User: The target is the NFYB/HAP3 family transcription factor subunit from a Candidatus Aenigmatarchaeota archaeon.

Target sequence: MISILSLERMAKKVGIRRISKDALEEMREILTEEGMHVAERAVKLSLHARRRTVMKEDVELAAGRKQE

Starting minibinder: SREELIRYLESVAGRALRILERVKKRGKPNAPEVRHTLLMIIFSNLFDDAKRRGIDLEEVGELMSEILSKIAVEEGSEEAELALRVFREVFRKY

Predicted complex (target, then binder):
Amino acid sequence: MISILSLERMAKKVGIRRISKDALEEMREILTEEGMHVAERAVKLSLHARRRTVMKEDVELAAGRKQE
Amino acid sequence: SREELIRYLESVAGRALRILERVKKRGKPNAPEVRHTLLMIIFSNLFDDAKRRGIDLEEVGELMSEILSKIAVEEGSEEAELALRVFREVFRKY
């Protein structure tokens, strides 16, 4: 699970001086959903390649803009 | 190589735009705060990574601006326009 404290630290590191708690919670939900989507696509790509192991290349393709 | 860098930057742009689509679909009142913060994080991490790898930051700036501008124009994407504005904001700090 992505921690709210970690997200707050990241936001402040990049110059966001104040960020609401509900925005941090929303960010966590969005990042979790995106991560799950990328993982699901990467598994599909490995299966299309007839492999049992998800490779770095599968994750990179799944994370890009390319849609199938 | 330049081709590898372009593919990498296209991947980052795609991730940014998918994030923006998720913010839009969820439709929360805090969407402006959330999308700006997420884009700041994404693009700052890109420049930090490029810096660690010794990649020319001006080339990153030029290529990513080109990628996002094309998407904004060719697809009529408001999200790509927003991403480009935030990308330029981040680039000014490097």
């Amino acid at each position: 699970m992505i921690s709210i404290l970690s997200l707050e630290r990241m936001a402040k590191k990049v110059g966001i001086r104040r960020i609401s708690k509900d925005a941090l919670e929303e960010m966590r939900e969005i990042l979790t959903e995106e991560g799950m989507h990328v993982a699901e696509r990467a598994v599909k790509l490995s299966l299309h390649a007839r492999r049992r192991t998800v490779m770095k290349e599968d994750v990179e393709l799944a994370a890009g803009r390319k849609q199938e | 190589s330049r081709e590898e860098l372009i593919r990498y930057l296209e991947s980052v742009a795609g991730r940014a735009l998918r994030i923006l689509e998720r913010v839009k679909k969820r439709g929360k009142p805090n969407a402006p705060e959330v999308r700006h913060t997420l884009l700041m994080i994404i693009f700052s991490n890109l420049f930090d990574d490029a810096k660690r790898r010794g990649i020319d930051l001006e080339e990153v700036g030029e290529l990513m601006s080109e990628i996002l501008s094309k998407i904004a124009v060719e697809e009529g994407s408001e999200e790509a326009e927003l991403a480009l504005r935030v990308f330029r904001e981040v680039f000014r700090k490097y």

Expert: All structures and binding effects here come from prediction, not measurement.

User: The first mutant is I to W at position 41, where the binder's isoleucine rests against target M10 and A11. Does it strengthen or weaken the complex?

Expert: It is predicted to weaken it. Tryptophan keeps target M10 but trades A11 for L31, and binder R18 loses its hydrogen bonds to the target backbone. The ring is probably too bulky and shifts the fit.

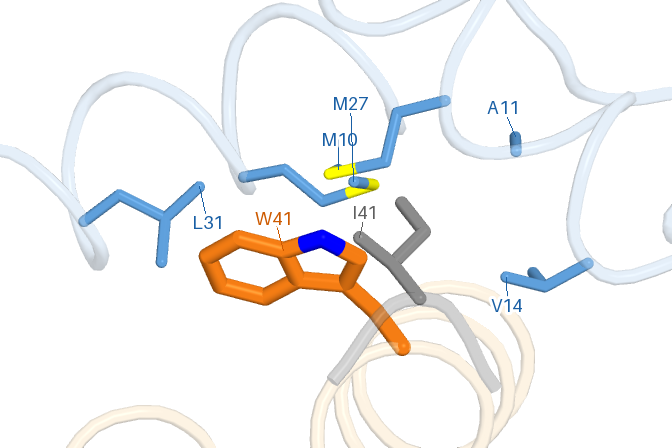
I to W at position 41 near target M10, A11 and L31, with the old side chain gray, the new one orange and the target blue. Each close-up shows one of several predicted models, with close polar atoms joined by dashes; the discussion ignores those that don't recur across predictions.

User: Binder R18 forms a salt bridge with target E34 and hydrogen bonds to the backbone of A63 and G64. Would R to G at position 18 be a step backward?

Expert: Yes, predicted binding worsens. Glycine makes no steady contact, and binder I71 and E75 lose target R65. The long arginine likely ties two parts of the target to the binder.

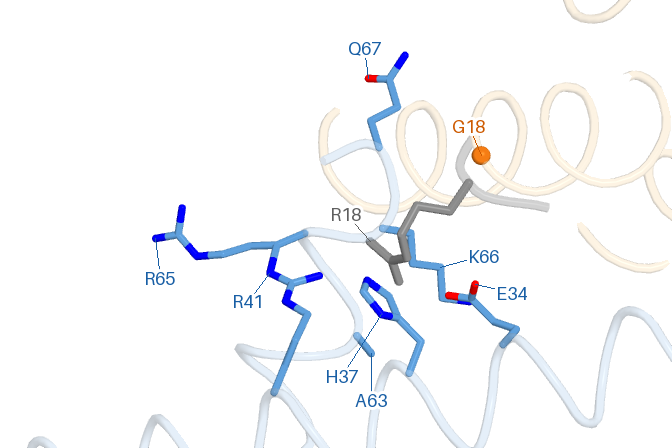
R to G at position 18, with target E34, A63 and R65.

User: Binder L17 only grazes target R65. Would L to I at position 17 be an upgrade?

Expert: No, more of a wash in the predictions. Isoleucine lies closer against target R65, but that contact apparently adds little.

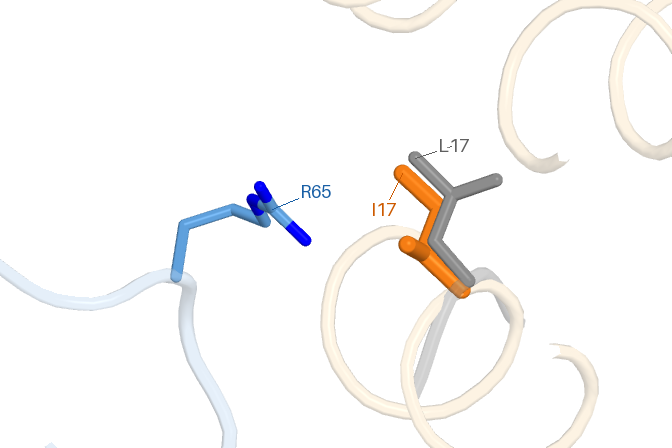
L to I at position 17, beside target R65.

User: Binder G14 also just brushes target R65. Does G to D at position 14 make the binder stickier?

Expert: No, it is modelled as about equally sticky. Despite its opposite charge, aspartate forms no lasting contact with target R65. Binder I71 and E75 lose that residue, and binder R18 loses its bond to target G64, so those links seem dispensable here.

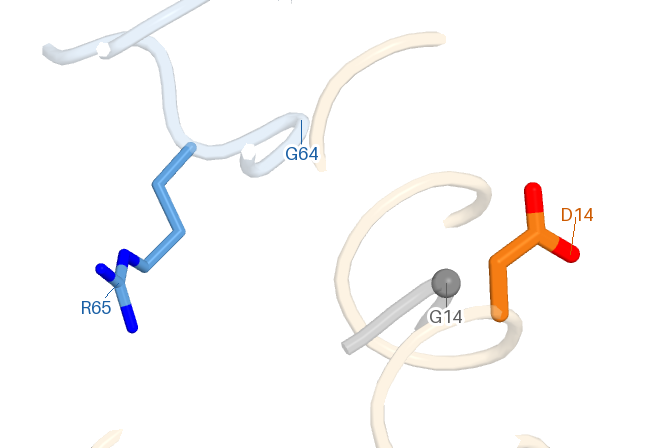
G to D at position 14, near target G64 and R65.

User: Is E to N at position 10 harmful or helpful? The glutamate has only a glancing contact with target R65.

Expert: Helpful, by prediction, and this mutant becomes the baseline. Asparagine merely skims target G64 and R65, but binder S11 now meets target A63, and binder R18 reaches target H37. The benefit may be indirect, with a shorter, neutral side chain letting the first helix settle.

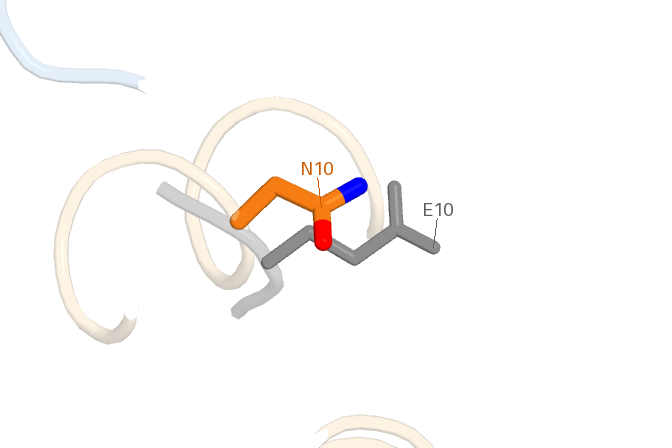
E to N at position 10, with no target residue close enough to be drawn.

User: Binder M40 lightly touches target V14 and I16. Does the mutant with M to K at position 40 outperform the baseline?

Expert: No, they are expected to perform alike. Lysine lies against target V14 and hydrogen bonds to its backbone, and binder I41 also gains V14. The cost of taking a charge partly out of water may offset these gains.

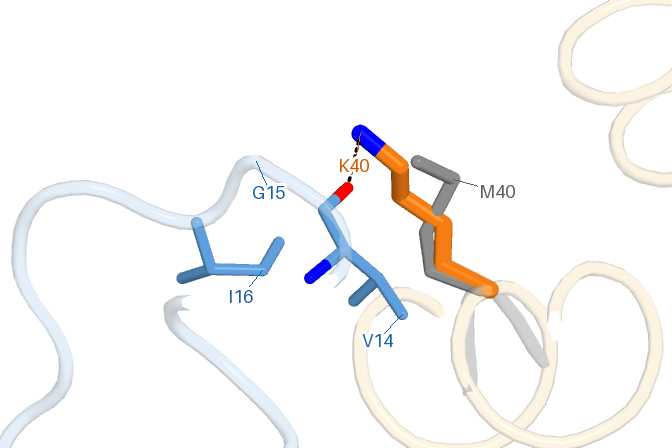
M to K at position 40, with target V14, G15 and I16.

User: Does M to Q at position 40, replacing the same lightly engaged methionine, strengthen or weaken the complex?

Expert: It weakens the modelled complex. Glutamine rests on target I16, while binder T37 trades target A11 for I16. Polarity alone cannot be the reason, since lysine is tolerated, and the contacts offer no clear explanation.

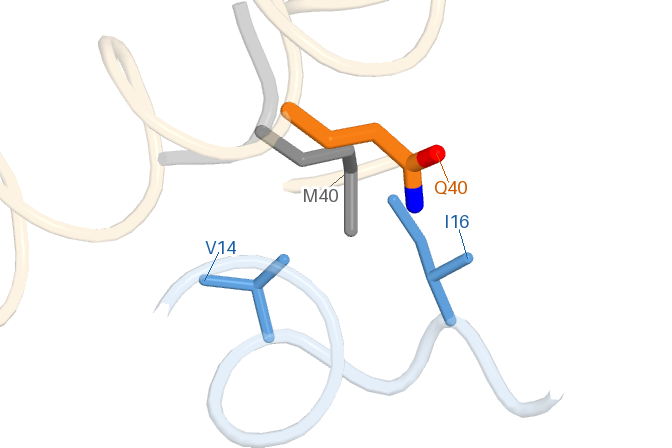
M to Q at position 40, beside target V14 and I16.

User: Binder R18 now touches target H37 as well as E34, A63 and G64. Would R to G at position 18 set this baseline back?

Expert: Yes, predicted binding worsens sharply. Glycine holds nothing steadily, and binder S11, L17 and I19 lose target A63, R65 and I30, respectively. The arginine appears to seat much of the first helix.

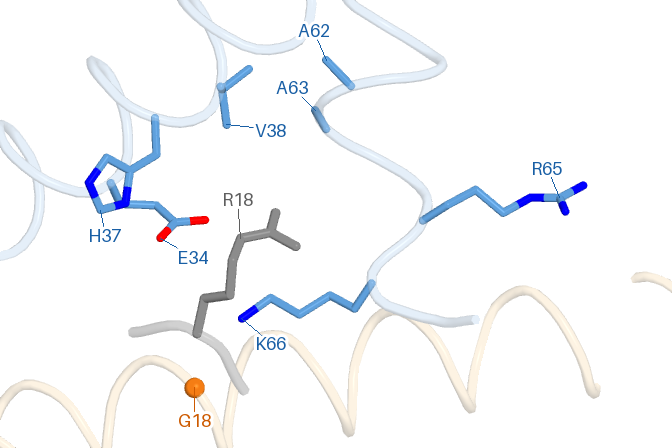
R to G at position 18, with target E34, H37 and A63.

User: Binder S44 sits against target V14. Suppose someone swaps in S to A at position 44. Is that an upgrade?

Expert: No, the computed result is a wash. Alanine keeps the same contact, suggesting that the serine hydroxyl contributes little.

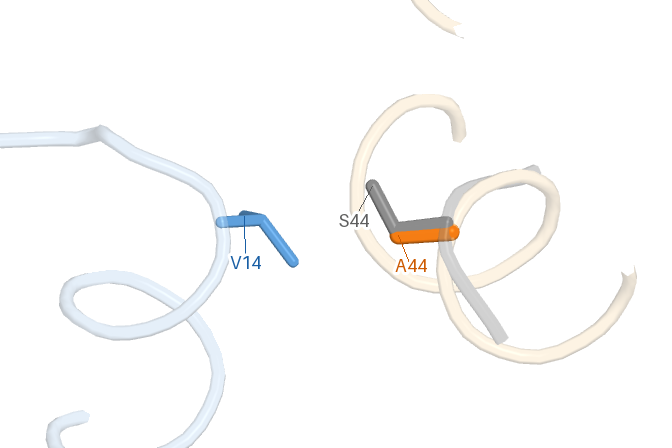
S to A at position 44, beside target V14.

User: Binder L38 nestles among target M27, I30 and L31. Does L to G at position 38 make the binder stickier?

Expert: No, less sticky in the predictions. Glycine only grazes target M27, and new contacts from binder V34, T37 and M40 do not compensate. The edit probably leaves a gap in the hydrophobic interface, and glycine may also loosen the helix.

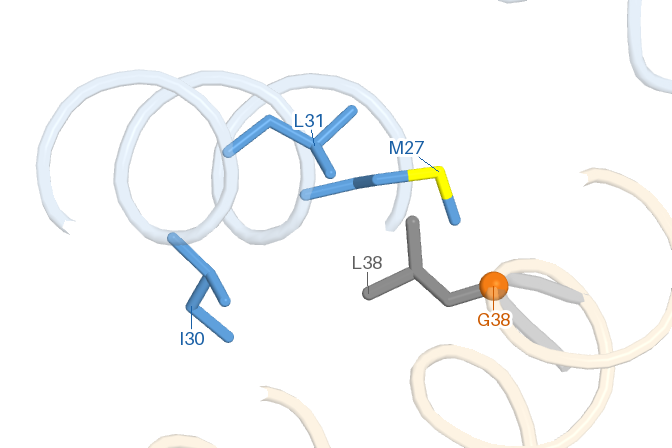
L to G at position 38, facing target M27, I30 and L31.

User: In this baseline, binder L17 lies against target R65. Is L to V at position 17 harmful or helpful?

Expert: It is predicted to help, so it joins N10 in the baseline. Valine hardly touches target R65, which now forms a salt bridge with binder E21. Meanwhile, the like charge near binder R18 changes from target R41 to R65. Valine is smaller than both leucine and isoleucine, so it may leave room for the new ion pair.

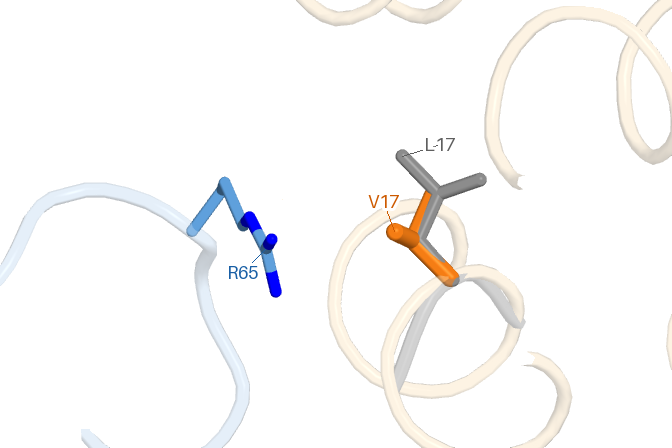
L to V at position 17, beside target R65.

User: Binder M40 still just brushes target V14 and I16. Does M to K at position 40 outperform this baseline?

Expert: No, their predicted binding is alike. Lysine again bonds to the backbone of target V14, now resting on I16. Binder R7 and R15 gain contacts with target E60 and E34, but these apparently add little.

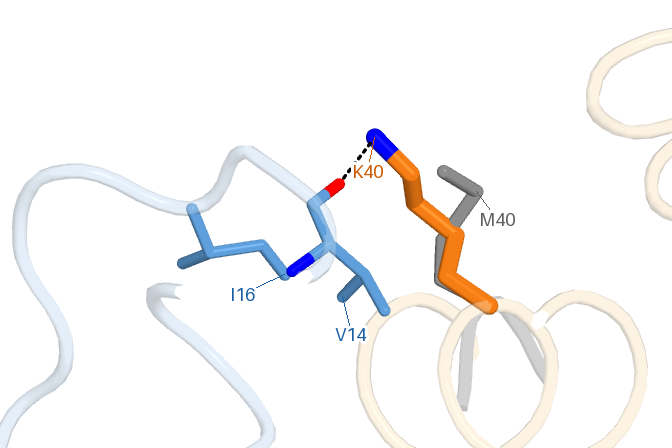
M to K at position 40, with target V14 and I16.

User: Binder I19 contacts target I30 and E34. Does I to V at position 19 strengthen or weaken the complex?

Expert: Neither, as modelled. Valine keeps both contacts, and binder R7 moves against target E60. The missing methyl group seems expendable.

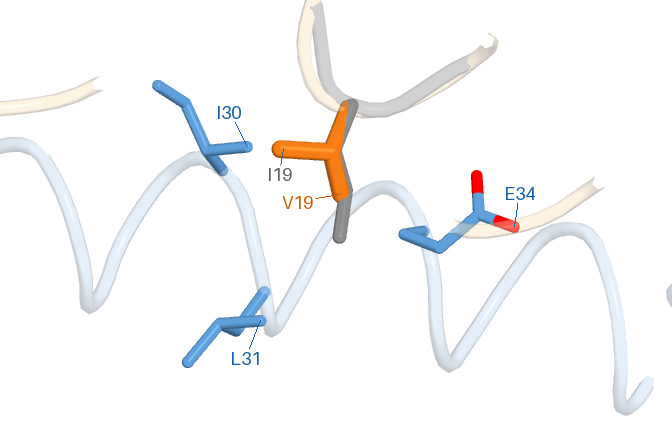
I to V at position 19, near target I30, L31 and E34.

User: Binder R18 retains its contacts with target E34, H37, A63 and G64, but sits near the positive target R65. Would R to G at position 18 be a step backward here?

Expert: Yes, a large one in predicted binding. Glycine only skims target E34 and R65. Any relief from repulsion seems far outweighed by the lost salt bridge, hydrogen bonds and packing.

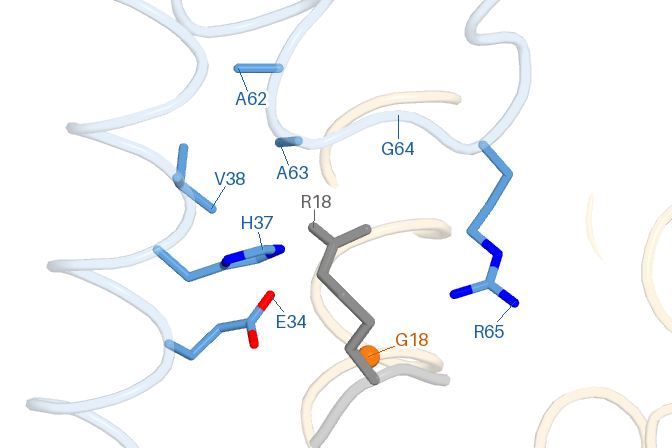
R to G at position 18, with target E34, H37, A63, G64 and R65.

User: Would M to L at position 40 be an upgrade, given methionine's faint contact with target V14 and I16?

Expert: No, another predicted wash. Leucine fits against both, and binder R7 leans on target E60. Hydrophobic chemistry suits these neighbors, but closer packing here seems to earn little.

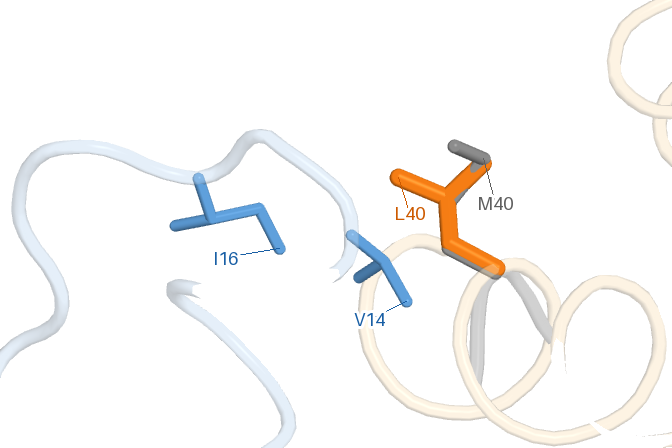
M to L at position 40, beside target V14 and I16.

User: Binder R15 rests on target A63. Does R to F at position 15 make the binder stickier?

Expert: No, it is expected to be about equally sticky. Phenylalanine contacts target L31 and E34, and its backbone hydrogen bonds to that of A63. However, binder R18 loses target H37 and its salt bridge with E34, and binder R7 loses its bridge with target E60. Gains and losses plausibly cancel.

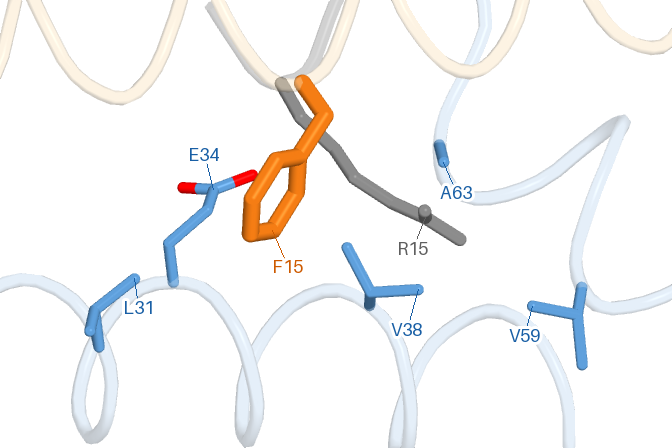
R to F at position 15, with target L31, E34 and A63.

User: Which design is best overall, and what does this target want?

Expert: The best carries E to N at position 10 and L to V at position 17. It is predicted to bind far better than the start, with a confidently modelled interface.

Final sequence: SREELIRYLNSVAGRAVRILERVKKRGKPNAPEVRHTLLMIIFSNLFDDAKRRGIDLEEVGELMSEILSKIAVEEGSEEAELALRVFREVFRKY

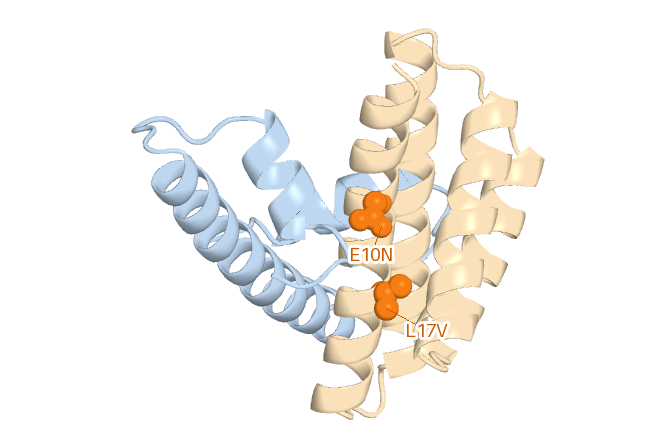
The final complex, target pale blue and binder pale orange, with the side chains changed at positions 10 and 17 as orange spheres.

The predictions favor keeping binder R18, which spans target E34, H37 and the backbone of A63 and G64. They also favor aliphatic side chains at the hydrophobic center: binder L38 against target M27, I30 and L31, and binder I41 against target M10 and A11. Binder R22 and R26 pair with the target's acidic E33, E34 and E26, though no mutant tests them.

Near target R65, the predictions prefer a short, neutral asparagine at binder position 10 and a compact valine at 17, with binder E21 supplying a salt bridge. Binder positions 14, 15, 19 and 44 tolerate the edits tried, and 40 accepts methionine, lysine or leucine, so extra contacts alone are a poor guide. The predictions argue against glycine at 18 or 38, tryptophan at 41 and glutamine at 40.